# Designing a minibinder for a GspG-related protein

The target is a general secretion pathway GspG-related transmembrane protein from Burkholderiales, possibly just one domain of it, and the binder has 68 residues. All structures and binding effects here come from computer prediction, not laboratory testing.

Target sequence: MLLGALGHQLRVGLEHIRDALDAYKRAVDTGEIQSPGTLSGYPPTLATLVNGVPSARDPDHHRLYFLRAIPRDPFAPASQTAEQTWAPRSYRSSAEAPQPGDDVYDVHSSSEEVGLDGRPYKQW

Starting design: MNEKARKLLEKNYEYMKDFFRTLPSYTREDIKEFLRLFYRLDDPSIKPSEEDIEALAEYLEKRLKRDA

Predicted structure:
């Protein structure tokens, strides 16, 4: 069933993005990234995860990459770029009132569609 | 066939092809469900009828199979 396949794609996309955000933060906490561009240590944009940042511990300053490509939210208009399909949540905002800000701590779907279990995709 | 709907489908064909290639299998009904969602998201003003959706799904299915 197509709706189940789209839901699975959304879950996988969220997981990949969240894993990359956590890996970026860990690299900041361990000193591998010394200029994260944010006070929180989370990246300033999702694109940062794809474009990479210089490794402070690599003598050749090769870039650290955290994501090969930003997956797209399947419930967003096709006209949006992959990054545009996600609603960012900043570190200082709460889960109950997610807001964009100077960093990307988490993402969620902008879709008002509801999953098979009755939960809106934007709450996944 | 609804020409505005067909033109939008053709404009977005590469996106649709890439999406369906990620699925292990899909049916005509899956393509129809996808198109209902697609028009709702990308141009809500088009509002294709179920007859339009059937014709558009047949068109898309044939293109996807040709390009498979």
């Amino acid at each position: 069933m197509l709706l189940g396949a789209l839901g699975h794609q959304l879950r996988v996309g969220l997981e990949h993005i969240r894993d990359a955000l956590d890996a970026y933060k860990r690299a900041v906490d361990t000193g591998e990234i010394q200029s994260p561009g944010t006070l929180s240590g989370y990246p300033p944009t999702l694109a940062t995860l794809v474009n990479g940042v210089p490794s402070a511990r690599d003598p050749d300053h090769h870039r650290l990459y955290f994501l090969r490509a930003i997956p797209r939210d399947p419930f967003a208009p096709a006209s949006q770029t992959a990054e545009q399909t996600w609603a960012p949540r900043s570190y200082r905002s709460s889960a109950e009132a997610p807001q964009p800000g100077d960093d990307v701590y988490d993402v969620h779907s902008s879709s008002e569609e509801v999953g098979l279990d009755g939960r809106p995709y934007k709450q996944w | 066939m609804n020409e505005k709907a067909r033109k939008l489908l053709e404009k977005n064909y590469e996106y649709m092809k890439d999406f369906f290639r990620t699925l292990p299998s899909y049916t005509r009904e899956d393509i129809k469900e996808f198109l209902r969602l697609f028009y709702r998201l990308d141009d809500p003003s088009i509002k294709p009828s179920e007859e339009d959706i059937e014709a558009l799904a047949e068109y898309l299915e044939k293109r996807l199979k040709r390009d498979a």

The starting design sits against the target's N-terminal helix and the loops carrying R72–S79 and E113. On binder helix 1, Y15 rests against target R72 and A78, and F19 against target L2 and L6. On binder helix 2, E33 meets target L2, L37 and L41 cover target F75, R40 pairs with target E113, and D42 hydrogen-bonds to the target backbone at A78 and S79.

Each step changes binder residues in the parent sequence, meaning the best design so far.

Step 1. Y15→E + F19→M replaces the helix 1 aromatics lying on target R72 and A78, and L2 and L6, respectively. How does this rate for binding? Prediction: harmful, most likely. The model cannot place the variant confidently. Losing both rings may cost packing, though neither change is tested alone.

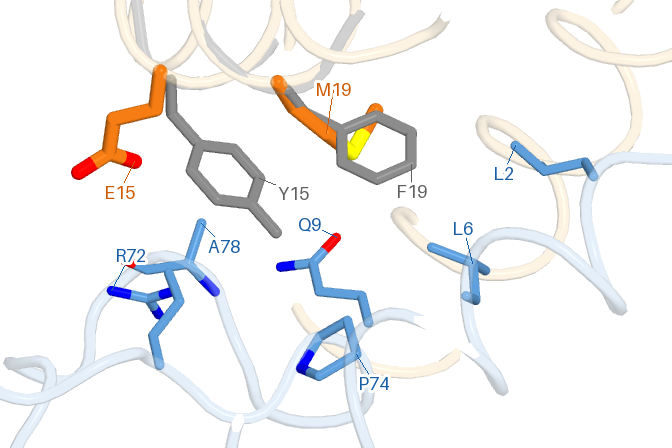
Y15→E + F19→M overlaid on the parent's pose near target L2, L6, R72 and A78, with old side chains gray, new ones orange and target residues blue. Each close-up shows one of several predicted models, with close polar atoms joined by dashes; only those that persist from model to model count as bonds in the text.

Step 2. L37→F + L41→E changes two helix 2 leucines touching target F75, the first also touching target E113. What happens to affinity? Prediction: it falls. No reliable pose emerges, perhaps because a charge suits the nonpolar F75 poorly or the new ring crowds it.

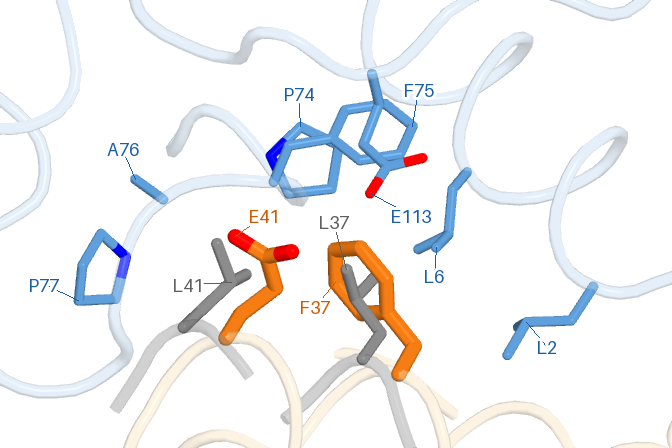
L37→F + L41→E beside target F75, P77 and E113.

Step 3. Y15→Q + L41→M alters the contacts with target R72 and A78, and with target F75. Is this favourable for binding? Prediction: unfavourable. The placement becomes uncertain. Methionine stays hydrophobic, so the lost tyrosine ring is a plausible but unproven cause.

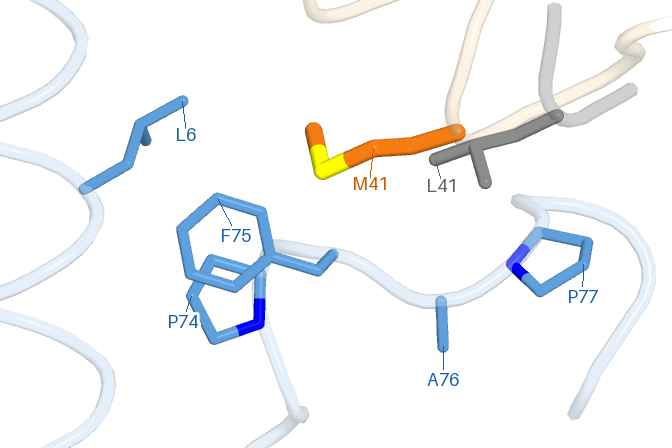
L41→M near target P74, F75 and P77.

Step 4. L41→T + D42→N changes the leucine on target F75 and the aspartate that touches target P77 and A78 and bonds to the A78 and S79 backbone. Would binding be better or worse? Prediction: better, and this variant becomes the parent sequence. T41 packs on target P77 instead of F75. N42 keeps the P77 contact and the A78 hydrogen bond but loses the S79 bond, while binder E33 gains target L3. Compact, neutral polar side chains may suit this loop, though the changes share the credit.

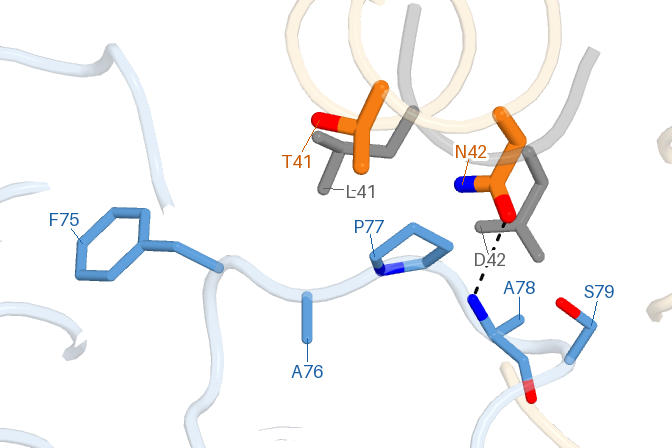
L41→T + D42→N along target F75 to S79.

Step 5. N12→P + L37→W replaces a helix 1 residue grazing target A78 and the leucine on target F75 and E113. Is it true that variant and parent should bind about equally? Prediction: false; the variant binds far worse. It has no dependable pose. Proline can break a helix, and tryptophan may be too bulky here.

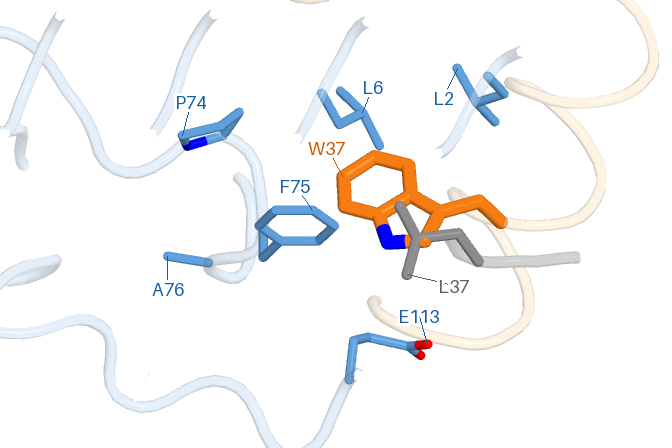
L37→W near target L6, F75 and E113.

Step 6. F19→L + L37→T + R40→Q alters the contacts with target L2 and L6, the packing on target F75, and the salt bridge to target E113. How does this rate? Prediction: very harmful to binding, most likely. No clear arrangement is found. Glutamine cannot supply arginine's charge, and threonine may cover F75 less well than leucine.

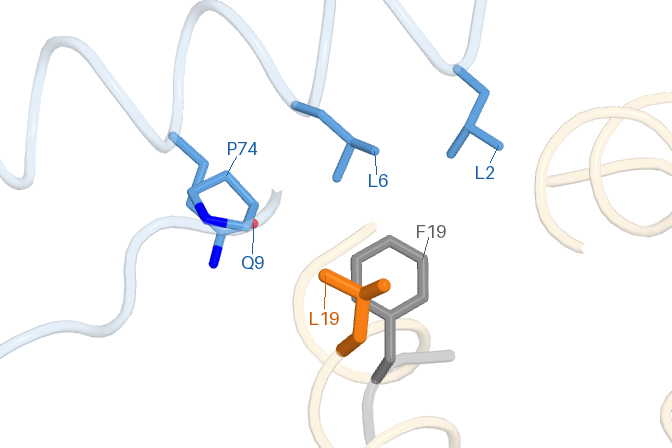
F19→L near target L2, L6 and Q9.

Step 7. D30→F + F34→E + R40→M changes three helix 2 residues: D30 brushes target M1 and L2, F34 now rests on L2, and R40 pairs with target E113. How does affinity respond? Prediction: it drops steeply. The binder's position is unresolved, possibly because the salt bridge is gone and a charge sits beside a target leucine.

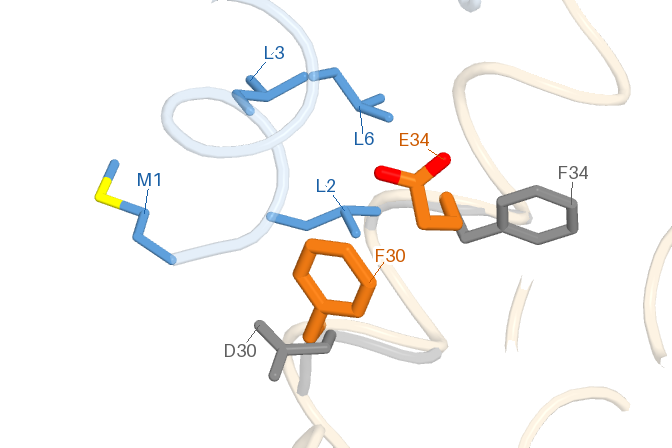
D30→F + F34→E overlaid on the parent's pose near target M1, L2 and L3.

Step 8. F19→Y + E33→V + N42→I replaces residues touching target L2 and L6, L2 and L3, and P77 and A78, respectively. Is this favourable? Prediction: strongly unfavourable for binding. No trustworthy pose results. Isoleucine's side chain cannot hydrogen-bond to the target backbone, which may be part of the cost.

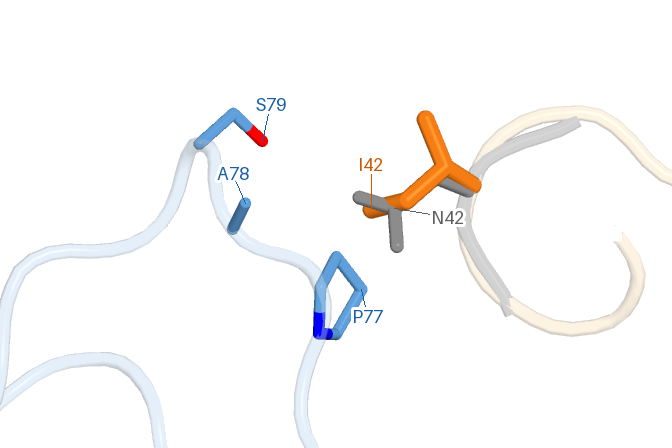
N42→I overlaid on the parent's pose beside target P77, A78 and S79.

Step 9. F34→Y + T41→I + N42→E alters the packing on target L2 and P77 and the hydrogen bond to target A78. Would binding be better or worse? Prediction: much worse. The model settles on no pose. Glutamate is longer than asparagine and lacks its donor group, so it may fit the loop poorly.

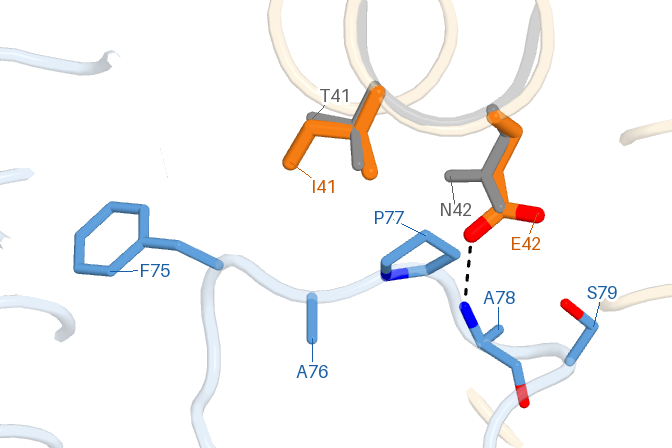
T41→I + N42→E beside target A76, P77 and A78.

Step 10. Y15→K + E33→Y + F34→Y changes the ring on target R72 and A78 and two residues on target L2, of which E33 also reaches L3. Should variant and parent bind about equally? Prediction: no; the variant is far weaker. Its placement is doubtful. Lysine may repel target R72, and two tyrosines may crowd the target helix.

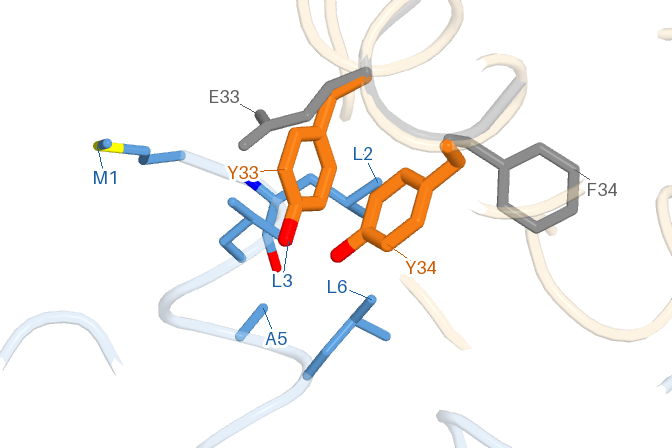
E33→Y + F34→Y overlaid on the parent's pose near target L2, L3 and L6.

Step 11. Y15→I + F34→I puts branched side chains in place of the rings on target R72 and A78, and on target L2. How does this rate? Prediction: most likely very damaging to binding. No convincing complex forms. Both replacements are hydrophobic, which suggests that shape matters too.

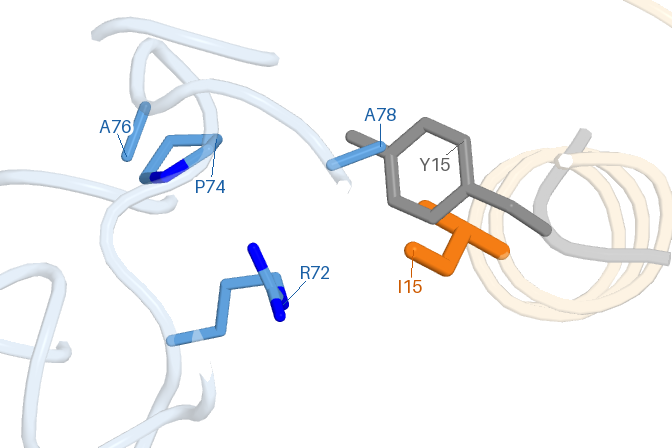
Y15→I near target R72, P74 and A78.

Step 12. F19→Y + L23→V adds a hydroxyl to the ring on target L2 and L6 and shortens a binder loop residue that just reaches L2. What does affinity do? Prediction: it falls sharply. The pose is uncertain, perhaps because the enlarged ring fits badly against the target leucines.

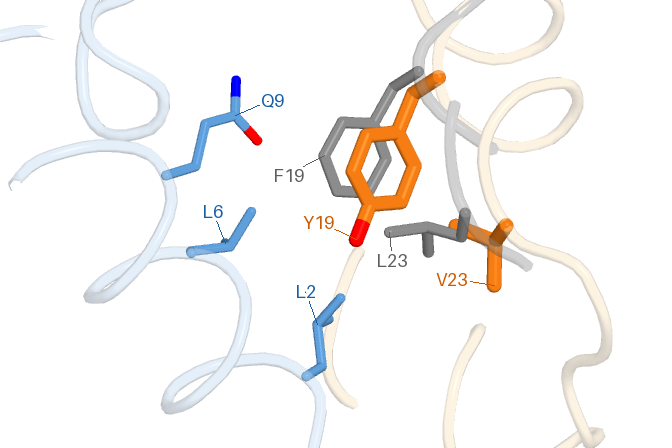
F19→Y + L23→V near target L2, L6 and Q9.

Step 13. D30→L + E33→Q removes two acids, one skimming target M1 and L2, the other lying on target L2 and L3. Is this favourable? Prediction: highly unfavourable for binding. The binder cannot be positioned with confidence. Negative charge might help near the start of the target helix, but the contacts do not establish this.

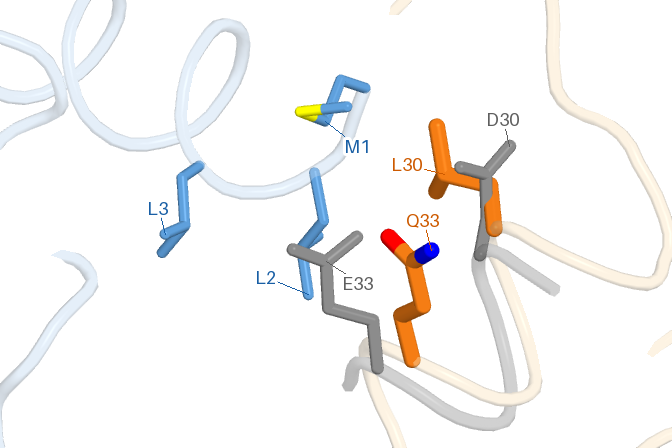
D30→L + E33→Q beside target M1, L2 and L3.

Step 14. L23→M + E33→L + F34→I changes three residues around target L2: the first grazes it, the others pack against it, and E33 also meets target L3. Would binding be better or worse? Prediction: far worse. There is no reliable pose. Losing E33 is a possible cause, shared with steps 8, 10 and 13.

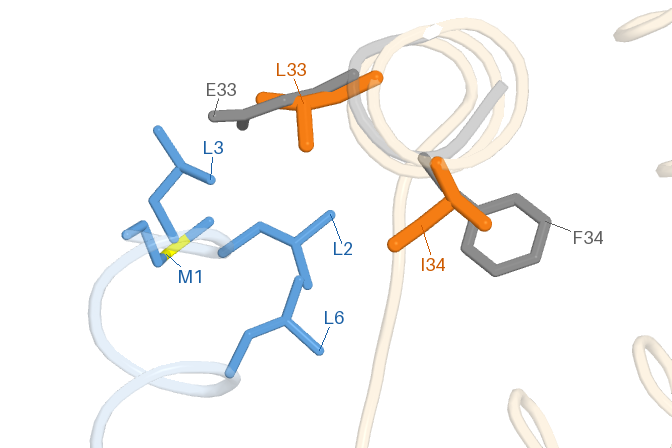
E33→L + F34→I near target L2, L3 and L6.

Step 15. L23→V + F34→A shrinks one residue lightly touching target L2 and another packed against it. Should variant and parent bind about equally? Prediction: yes, about equally, and the parent sequence stays. V23 now packs on L2 while A34 only brushes it, so one contact may compensate for the other. Valine's tolerance here makes F19→Y the likelier problem in step 12.

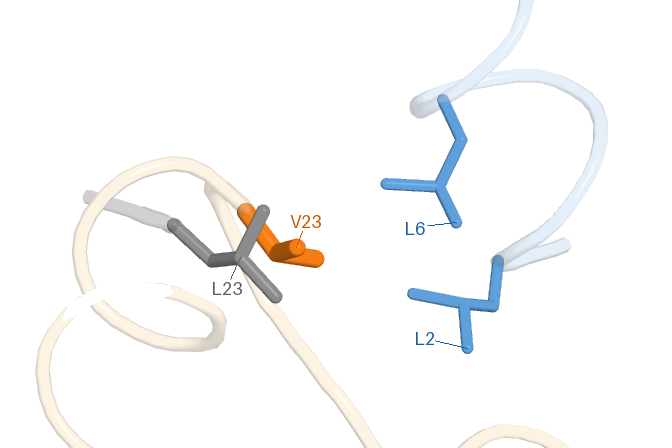
L23→V near target L2 and L6.

Step 16. M16→A + F19→T + F20→L shrinks three helix 1 residues. F19 lies on target L2 and L6, while the others make no steady target contact. How does this rate? Prediction: most likely very beneficial to binding, and it becomes the parent sequence. T19 keeps target L6, L20 grazes target L2, and A16 makes no steady contact. Binder L23 now packs on target L2 and T41 adds target A76, while Y15 loses target R72. Less bulk may let the binder settle more snugly, but no single change can be credited.

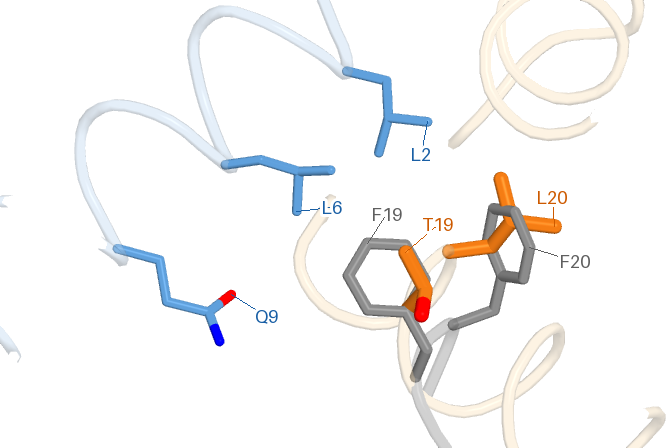
F19→T + F20→L near target L2, L6 and Q9.

Step 17. Y15→R + L23→V + L37→P replaces residues on target A78, L2, and F75 and E113, respectively. What becomes of affinity? Prediction: it declines steeply. No firm pose is found. Proline probably distorts helix 2 where it meets target F75.

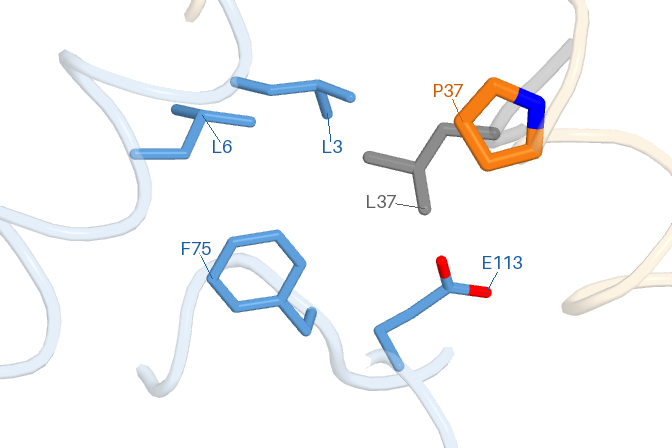
L37→P overlaid on the parent's pose near target F75 and E113.

Step 18. L23→F + R40→A + N42→D alters the packing on target L2, the salt bridge to target E113 and the hydrogen bond to target A78. Is this favourable? Prediction: strongly unfavourable for binding. The placement is unreliable. Aspartate bonded to this loop in the starting design, so the lost salt bridge or the bulkier residue 23 seems the likelier cause.

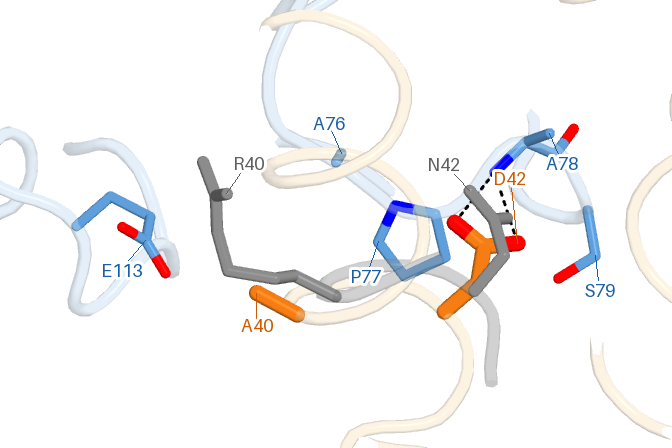
R40→A + N42→D near target P77, A78 and E113.

The best design comes from step 16 and carries M16→A + F19→T + F20→L + L41→T + D42→N. It is predicted to bind far better than the start, with a confidently modelled interface.

Final design: MNEKARKLLEKNYEYAKDTLRTLPSYTREDIKEFLRLFYRTNDPSIKPSEEDIEALAEYLEKRLKRDA

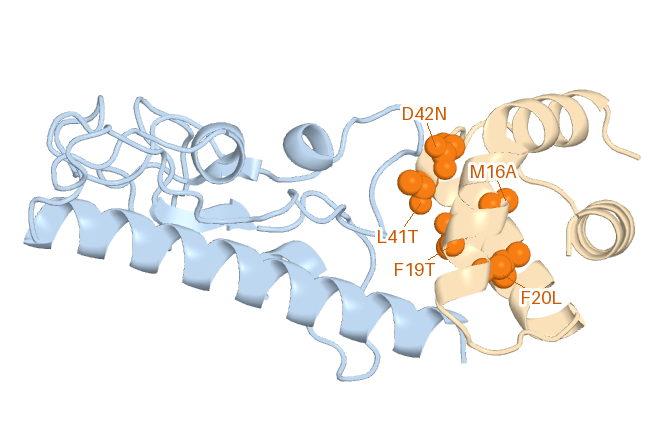
The final complex, with the target pale blue, the binder pale orange and side chains that differ from the start as orange spheres.

Against the target's N-terminal helix, the predictions favour modest bulk: binder T19 on target L6, accompanied by A16 and L20, and binder L23 and F34 on target L2. Position 34 also tolerates alanine when paired with V23. Binder E33 packs on target L3 and, in the final design, hydrogen-bonds to the L2 backbone.

At the target loops, they favour binder Y15 on A78, medium-sized hydrophobic L37 on F75 and E113, and positively charged R40 paired with E113. Small, neutral polar residues complete the interface, with binder T41 on target A76 and P77 and N42 bonded to the A78 backbone.

The predictions argue against helical prolines, tyrosine at binder positions 19 or 34, and replacing Y15, E33, L37 or R40. Every step combines changes, however, so these preferences are inferences about individual positions.